User: The target is a tail assembly chaperone: MQKTKIVKIQDLENVRYFKIRAMGVVEGLDMIDKIAGAAQDVMQGRKVSIKDFLPELIPLAAPMDAEGKKVTITDYTIEDALNEFENPIALLQLATEVLEFQQGFLEGYEVFRKLTKKAKDLSATLNSASETKSEA
The starting minibinder is: DDFEHQVFFYIFILAGGLIFAKQGRYSKKEIRGLISATKRFIKEVKKEKEKDKDKREIYEVYIEAFEELLEEFKEILKS

Here is the predicted structure of the unmutated complex.
Amino acid sequence: MQKTKIVKIQDLENVRYFKIRAMGVVEGLDMIDKIAGAAQDVMQGRKVSIKDFLPELIPLAAPMDAEGKKVTITDYTIEDALNEFENPIALLQLATEVLEFQQGFLEGYEVFRKLTKKAKDLSATLNSASETKSEA
Amino acid sequence: DDFEHQVFFYIFILAGGLIFAKQGRYSKKEIRGLISATKRFIKEVKKEKEKDKDKREIYEVYIEAFEELLEEFKEILKS
């Protein structure tokens, strides 16, 4: 059984809850290929947008009811998310939360895990420590 | 707003680049490209940190992450 994480996303006046899952093996291999392409773009001075990864990231999240208790849709798509979210920044927050959850799953990313864990631990300590109830 | 999330995403991509660089997948020219990009990102985050006092501390953490990546790329270039 793979672990999941419940996150709370503030989308203007709407509080949205999502259950995030880890990528399966095939999804993880496809993501590694996409990351390799993005790294090549970056080394050439090209911009890479998190928006380009949304179609692969958003389906790893399942929307929940208003109380964060029950999953309401199990095959969530980027099209569903674009039709539902009112604030595009909130959608990017969800995508970031999905990415953060995947770092422990991608074993070849040990250096990434160390660096982003340090950044996340500091952020959680200083700014957002009280907003995540994942241990409850 | 989306700058904070976009910066985290660049850290994620560059960390992937570091893994590939340690595997020997990149030429020295390509590693210099990653160094140049990382330096540019540090400059951009420092500039944004001055504008956005509410996120100053998280941007300082992001800058530290980029500086660690930068040093790692430089070490690979020396070998």

Expert: Every structure and binding effect here is computed, not measured.

User: What does H5Y/L34F do?

Expert: In the binder, His5 on helix 1 touches target Leu92, Gln93 and Thr96, and Leu34 on helix 2 touches target Met43. The candidate comes out ahead in the prediction and becomes the incumbent, the base for further mutations. Tyr5 adds target Ile89 and Phe34 adds target Ala39. The larger rings probably cover more hydrophobic surface, though neither can be credited alone.

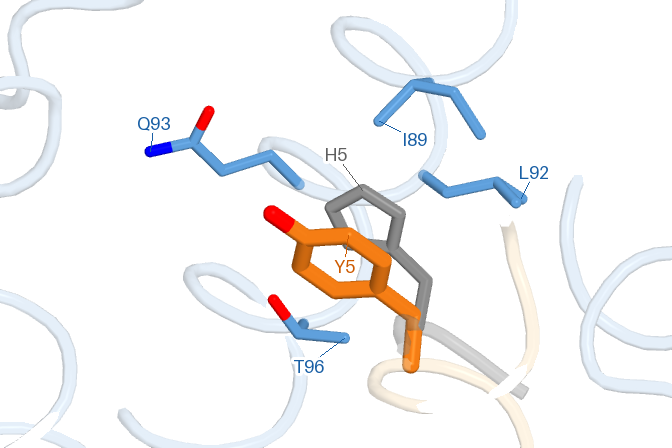
H5Y beside target Ile89, Leu92, Gln93 and Thr96, with the old side chain gray, the new orange and the target blue. Each close-up shows one of several predicted models, with close polar atoms joined by dashes; the text goes by what most predictions agree on, which may be fewer bonds.

User: What about Q6F/I58E?

Expert: Gln6 hydrogen-bonds to the target backbone at Val48 and Ile50, while Ile58 on helix 3 meets target Ala119. The pair is predicted to diminish binding sharply. Phe6 makes no lasting contact and Glu58 only grazes target Leu122. Phenylalanine's side chain cannot supply those hydrogen bonds, a likely cost.

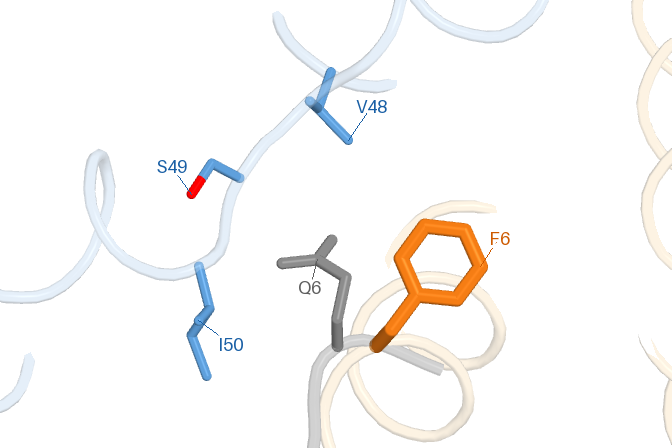
Q6F near target Val48, Ser49 and Ile50.

User: And A15M/E30R?

Expert: Ala15 on helix 1 lies against target Tyr109, and Glu30 on helix 2 against target Met43. This candidate falls far behind in the prediction. It has no reliable modelled pose, so crowding by the larger methionine is only a guess.

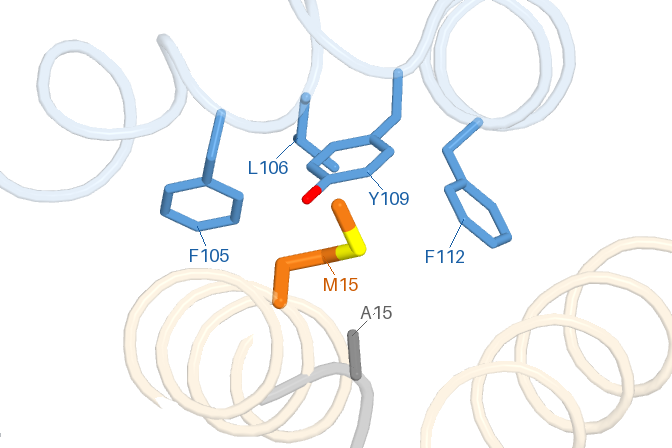
A15M among target Phe105, Leu106, Tyr109 and Phe112.

User: How does E4D/F8D fare?

Expert: On helix 1, Glu4 has no stable contact, whereas Phe8 touches target Thr96, Glu100 and Phe112. The mutations are predicted to be deleterious. Asp4 brushes target Ser123, and Asp8 sits near target Glu100, probably trading aromatic packing for charge repulsion. Binder Phe12 and Gly16 also lose their backbone hydrogen bonds to target Tyr109.

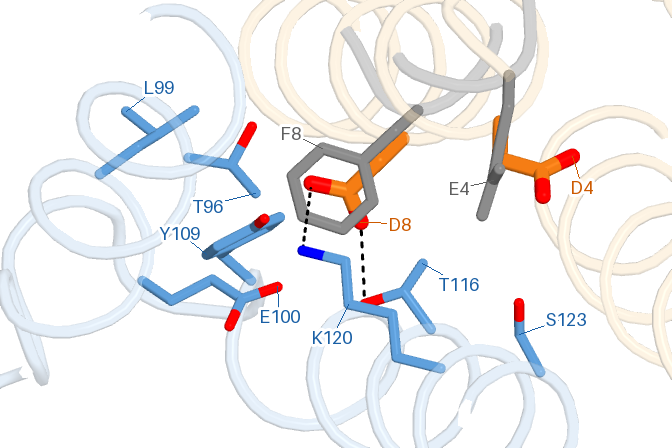
E4D/F8D with target Thr96, Glu100 and Ser123.

User: What happens with Y5L/F9A?

Expert: Tyr5 covers the target patch around Leu92, and Phe9, a helical turn along, nestles against target Val48, Ser49, Ile50 and Phe53. Predicted binding is greatly diminished. No dependable pose emerges, plausibly because shrinking both residues removes too much buried surface.

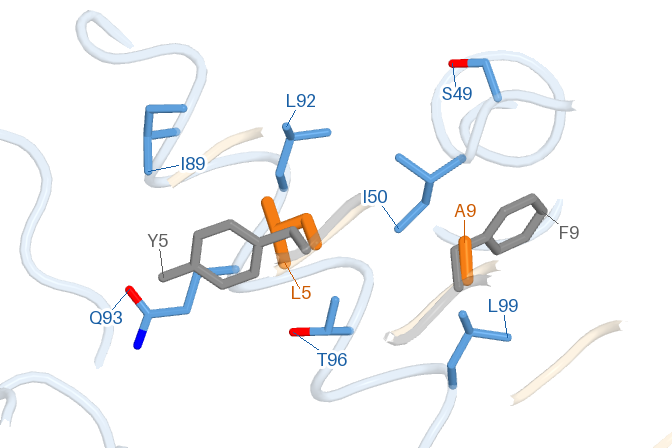
Y5L/F9A laid onto the incumbent's pose, near target Ile50, Leu92 and Thr96.

User: What about I11V/E57D?

Expert: Ile11 on helix 1 skims target Phe112, and Glu57 on helix 3 touches target Leu122. The pair is predicted to be neutral, so the incumbent stays. Val11 rests against target Phe112 and Asp57 keeps its partner, suggesting that shorter side chains suffice.

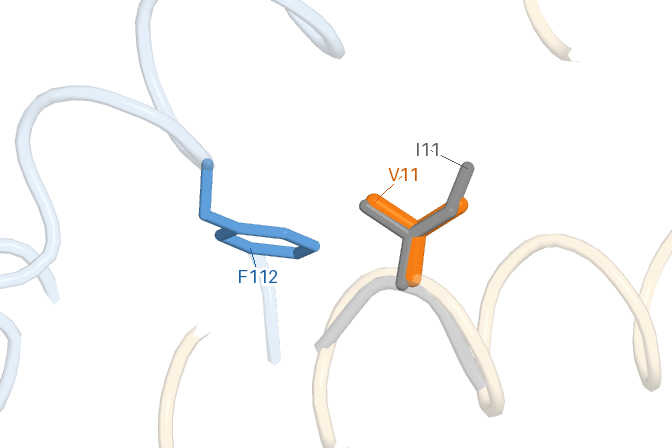
I11V beside target Phe112.

User: And L14M/E57L?

Expert: Leu14 on helix 1 just reaches target Val42, while Glu57 lies against target Leu122. The candidate comes out about level in the prediction and is not kept. Met14 meets target Val42 more fully and Leu57 retains target Leu122, apparently adding little.

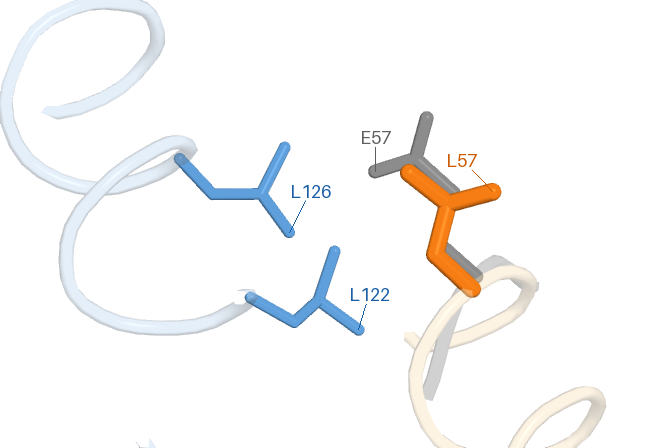
E57L near target Leu122 and Leu126.

User: What does F9I/G16M do?

Expert: Phe9 sits by target Ile50 and Phe53, and the backbone of Gly16 hydrogen-bonds to target Tyr109. These mutations are predicted to be strongly deleterious. The pose becomes uncertain. Branched isoleucine may fill the ring's space poorly, or methionine may not fit where glycine does.

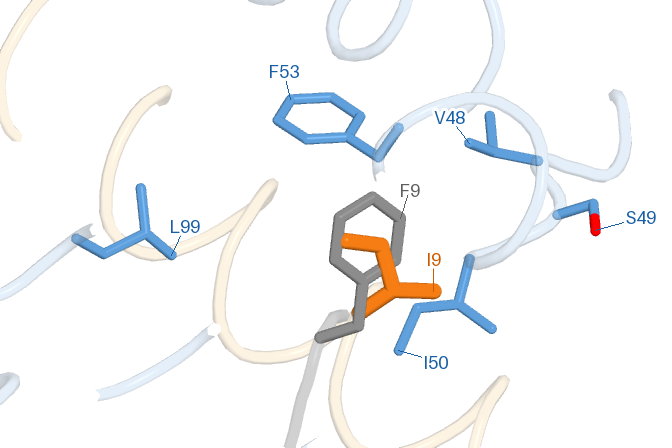
F9I with target Val48, Ile50 and Phe53.

User: How about Q6M/F12N?

Expert: Gln6 bonds to the target's loop backbone. Phe12 is surrounded by target Ile35, Leu99, Leu106, Tyr109 and Phe112. The prediction puts this candidate far behind, without a trustworthy pose. Both mutations look mismatched: methionine gives up a hydrogen-bonding amide, and asparagine brings one into a hydrophobic pocket.

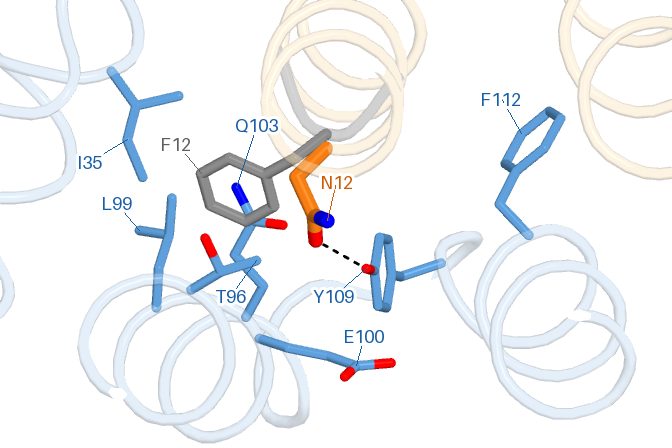
F12N among target Ile35, Leu99, Tyr109 and Phe112.

User: And F12L/F41W?

Expert: Phe12 occupies that pocket, and Phe41 on helix 2 touches target Val42. A large drop in binding is predicted. Leu12 keeps only target Leu99, and Trp41 finds no consistent partner. Hydrophobicity alone seems insufficient without a matching shape, at one position or both.

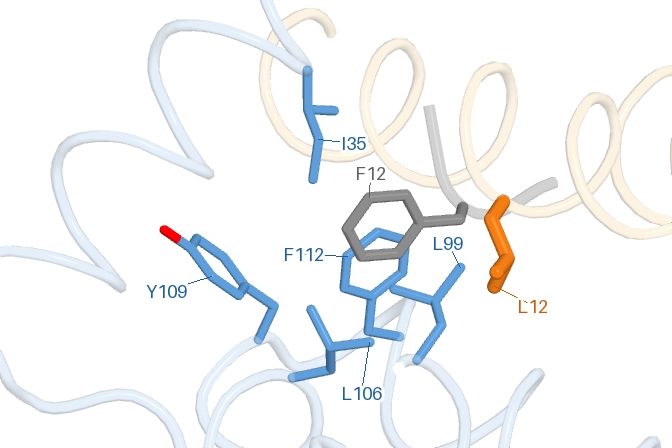
F12L with target Ile35, Leu99, Leu106, Tyr109 and Phe112.

User: What about F9Y/Y26F?

Expert: Phe9 adjoins the target loop from Val48 to Ile50, while Tyr26, in a binder loop, touches target Met43. The pair is predicted to diminish binding severely. No pose is well defined. Burying a hydroxyl at binder position 9 may be costly, but removing one at 26 could also matter.

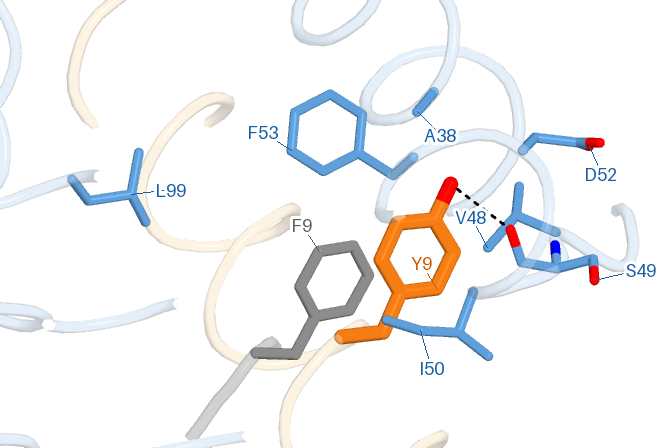
F9Y near target Val48, Ile50 and Phe53.

User: How does L14E/L69Y fare?

Expert: Leu14 grazes target Val42, and Leu69 on helix 3 contacts target Val111. The candidate comes out behind in the prediction. Both contacts persist, but binder Glu68 loses a salt bridge to target Lys114. That loss, or placing a charge beside a valine, may be responsible.

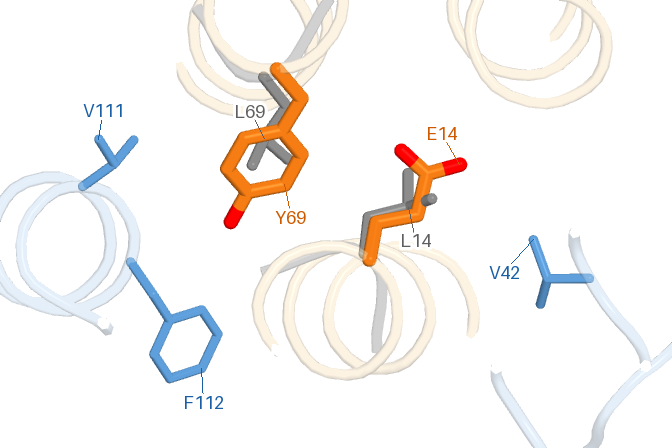
L14E/L69Y with target Val42, Val111 and Phe112.

User: And F9M/E68D?

Expert: Phe9 lies against the target loop and Phe53. Glu68 on helix 3 touches target Val111 and pairs with target Lys114. The combination is predicted to be highly deleterious, leaving the pose unresolved. Flexible methionine may be a poor substitute for a flat ring, consistent with the other Phe9 replacements.

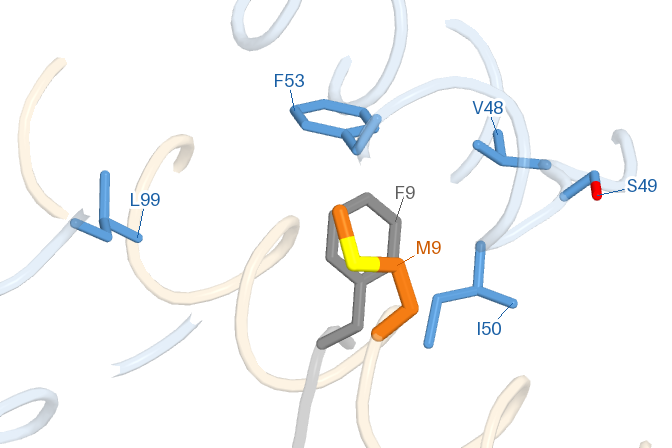
F9M beside target Val48, Ile50 and Phe53.

User: What happens with E30V/E57R?

Expert: Glu30 touches target Met43, and Glu57 target Leu122. In the prediction, this candidate trails far behind the incumbent. Both new residues keep those partners, but binder Tyr26 loses target Met43 and binder Glu68 loses its salt bridge. The harm may be indirect, as the local contacts do not explain it.

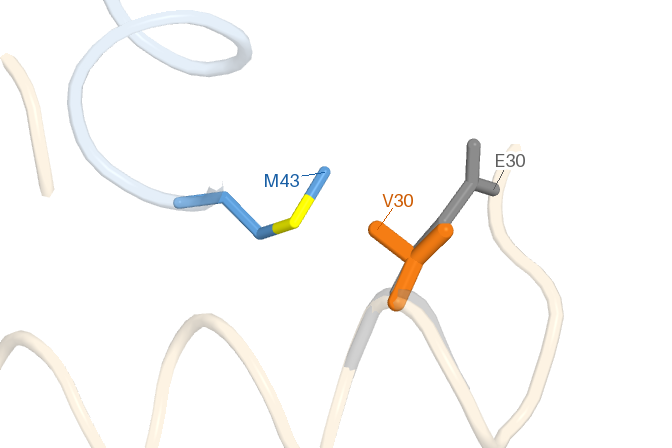
E30V beside target Met43.

User: What about Y10M/E57K?

Expert: Tyr10 on helix 1 touches target Val42 and Val48, hydrogen-bonding to the latter's backbone. Glu57 meets target Leu122. The predicted effect is neutral, and the incumbent stands. Met10 keeps only its packing against target Val48, and Lys57 has no lasting contact, so the lost interactions appear dispensable here.

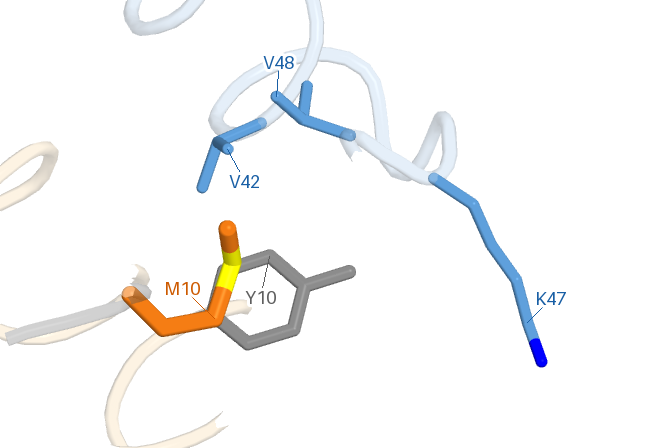
Y10M near target Val42, Lys47 and Val48.

User: And F20Y/L69Y?

Expert: Phe20 on helix 1 covers target Ile32, Ile35 and Ala36, while Leu69 touches target Val111. Binding is predicted to diminish greatly. Tyr20 retains only target Ala36, and Tyr69 merely brushes target Phe112. Both candidates carrying L69Y fall behind, so that bulkier residue may contribute.

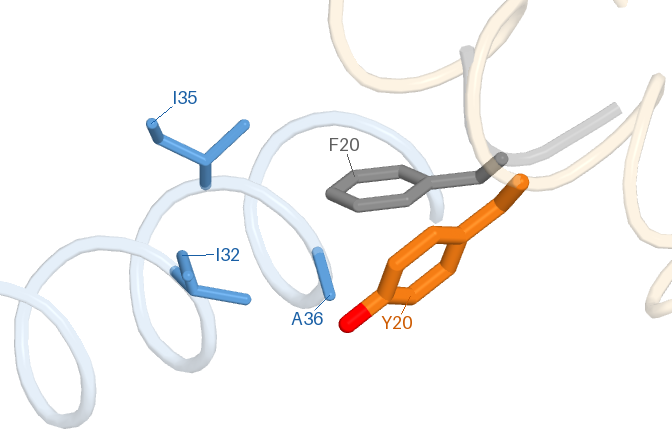
F20Y with target Ile32, Ile35 and Ala36.

User: How about Q6E/F20K?

Expert: Gln6 bonds to the backbone of target Val48 and Ile50, and Phe20 covers the patch around target Ile32. The pair is predicted to boost binding, making this candidate the incumbent. Glu6 keeps the bond to target Ile50 and both touches and hydrogen-bonds to target Ser49. Lys20 hardly reaches target Ile32, while binder Leu69 gains target Leu115. The carboxylate's fit to the loop may outweigh the lost aromatic packing, though neither mutation is isolated.

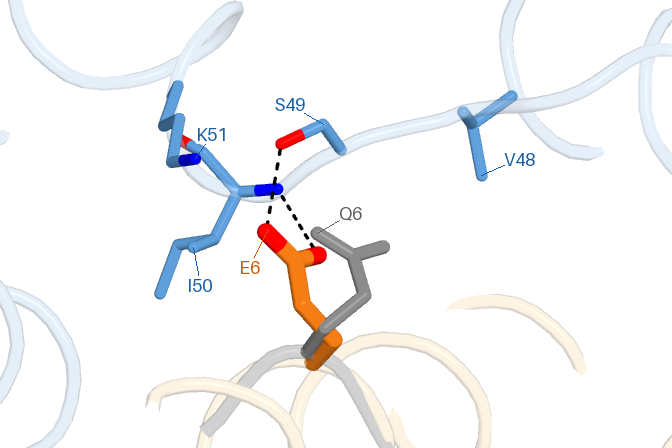
Q6E beside target Val48, Ser49, Ile50 and Lys51.

User: What does D2A/F8R do?

Expert: Asp2, early in helix 1, forms a salt bridge with target Lys51. Phe8 now touches target Thr96, Leu99, Glu100, Phe112 and Thr116. The candidate comes out behind in the prediction. Ala2 skims target Ile89 and Leu92, and Arg8 pairs with target Glu100. The new salt bridge probably cannot repay the loss of both the old one and the ring.

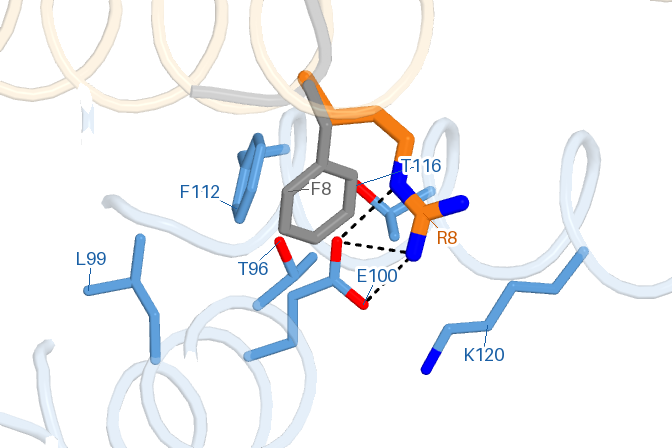
F8R among target Thr96, Leu99, Glu100 and Phe112.

User: And R40A/Y62V?

Expert: Arg40 on helix 2 lightly touches target Val42 and Gly45, and Tyr62 on helix 3 rests on target Ala119. The mutations are predicted to be very deleterious. Neither smaller residue holds a contact, and binder Phe12 and Gly16 lose their hydrogen bonds to target Tyr109, suggesting that the binder shifts.

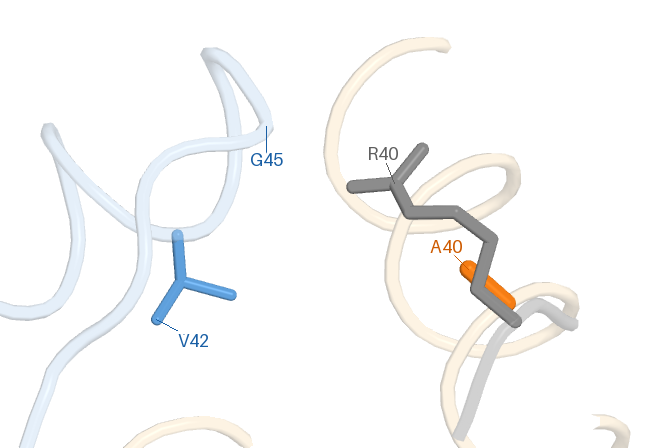
R40A near target Val42 and Gly45.

User: Which design is best overall?

Expert: The incumbent carrying H5Y/Q6E/F20K/L34F, which comes out far ahead of the start in the prediction: DDFEYEVFFYIFILAGGLIKAKQGRYSKKEIRGFISATKRFIKEVKKEKEKDKDKREIYEVYIEAFEELLEEFKEILKS

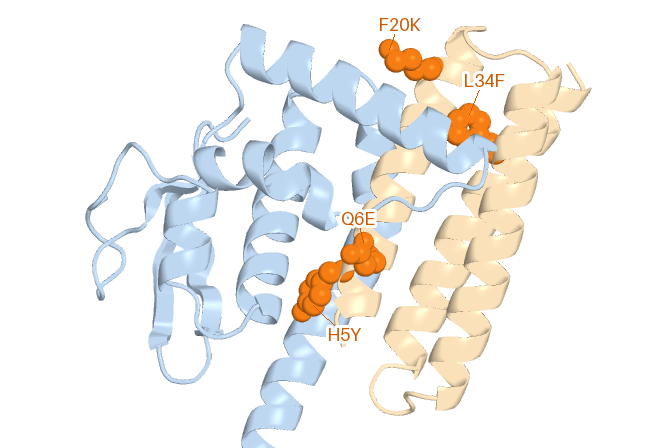
The final complex, with the target pale blue, the binder pale orange and the H5Y/Q6E/F20K/L34F side chains as orange spheres.

User: What does this target want from a binder?

Expert: The predictions favor an aromatic face on binder helix 1: Tyr5 by target Ile89 and Leu92, Phe8 by target Thr96 and Phe112, Phe9 by target Ile50 and Phe53, and Phe12 in the pocket around target Leu99 and Tyr109. Binder position 6 suits a hydrogen-bonding side chain, such as glutamate, facing target Ser49 and the neighboring backbone.

Around that core, they favor Phe34 and Phe41 against the target helix bearing Val42 and Met43, and Ile58, Tyr62 and Leu69 along the target helix from Leu115 to Ser123. Keeping binder positions 15 and 16 small looks safest. Binder position 57 accepts aspartate, leucine or lysine, and positions 10 and 20 need not be aromatic.

They argue against replacing binder Phe9 or Phe12, putting either charge at position 8, making position 6 hydrophobic, or placing tyrosine at 69. Because the mutations come in pairs, each single-position preference remains an inference.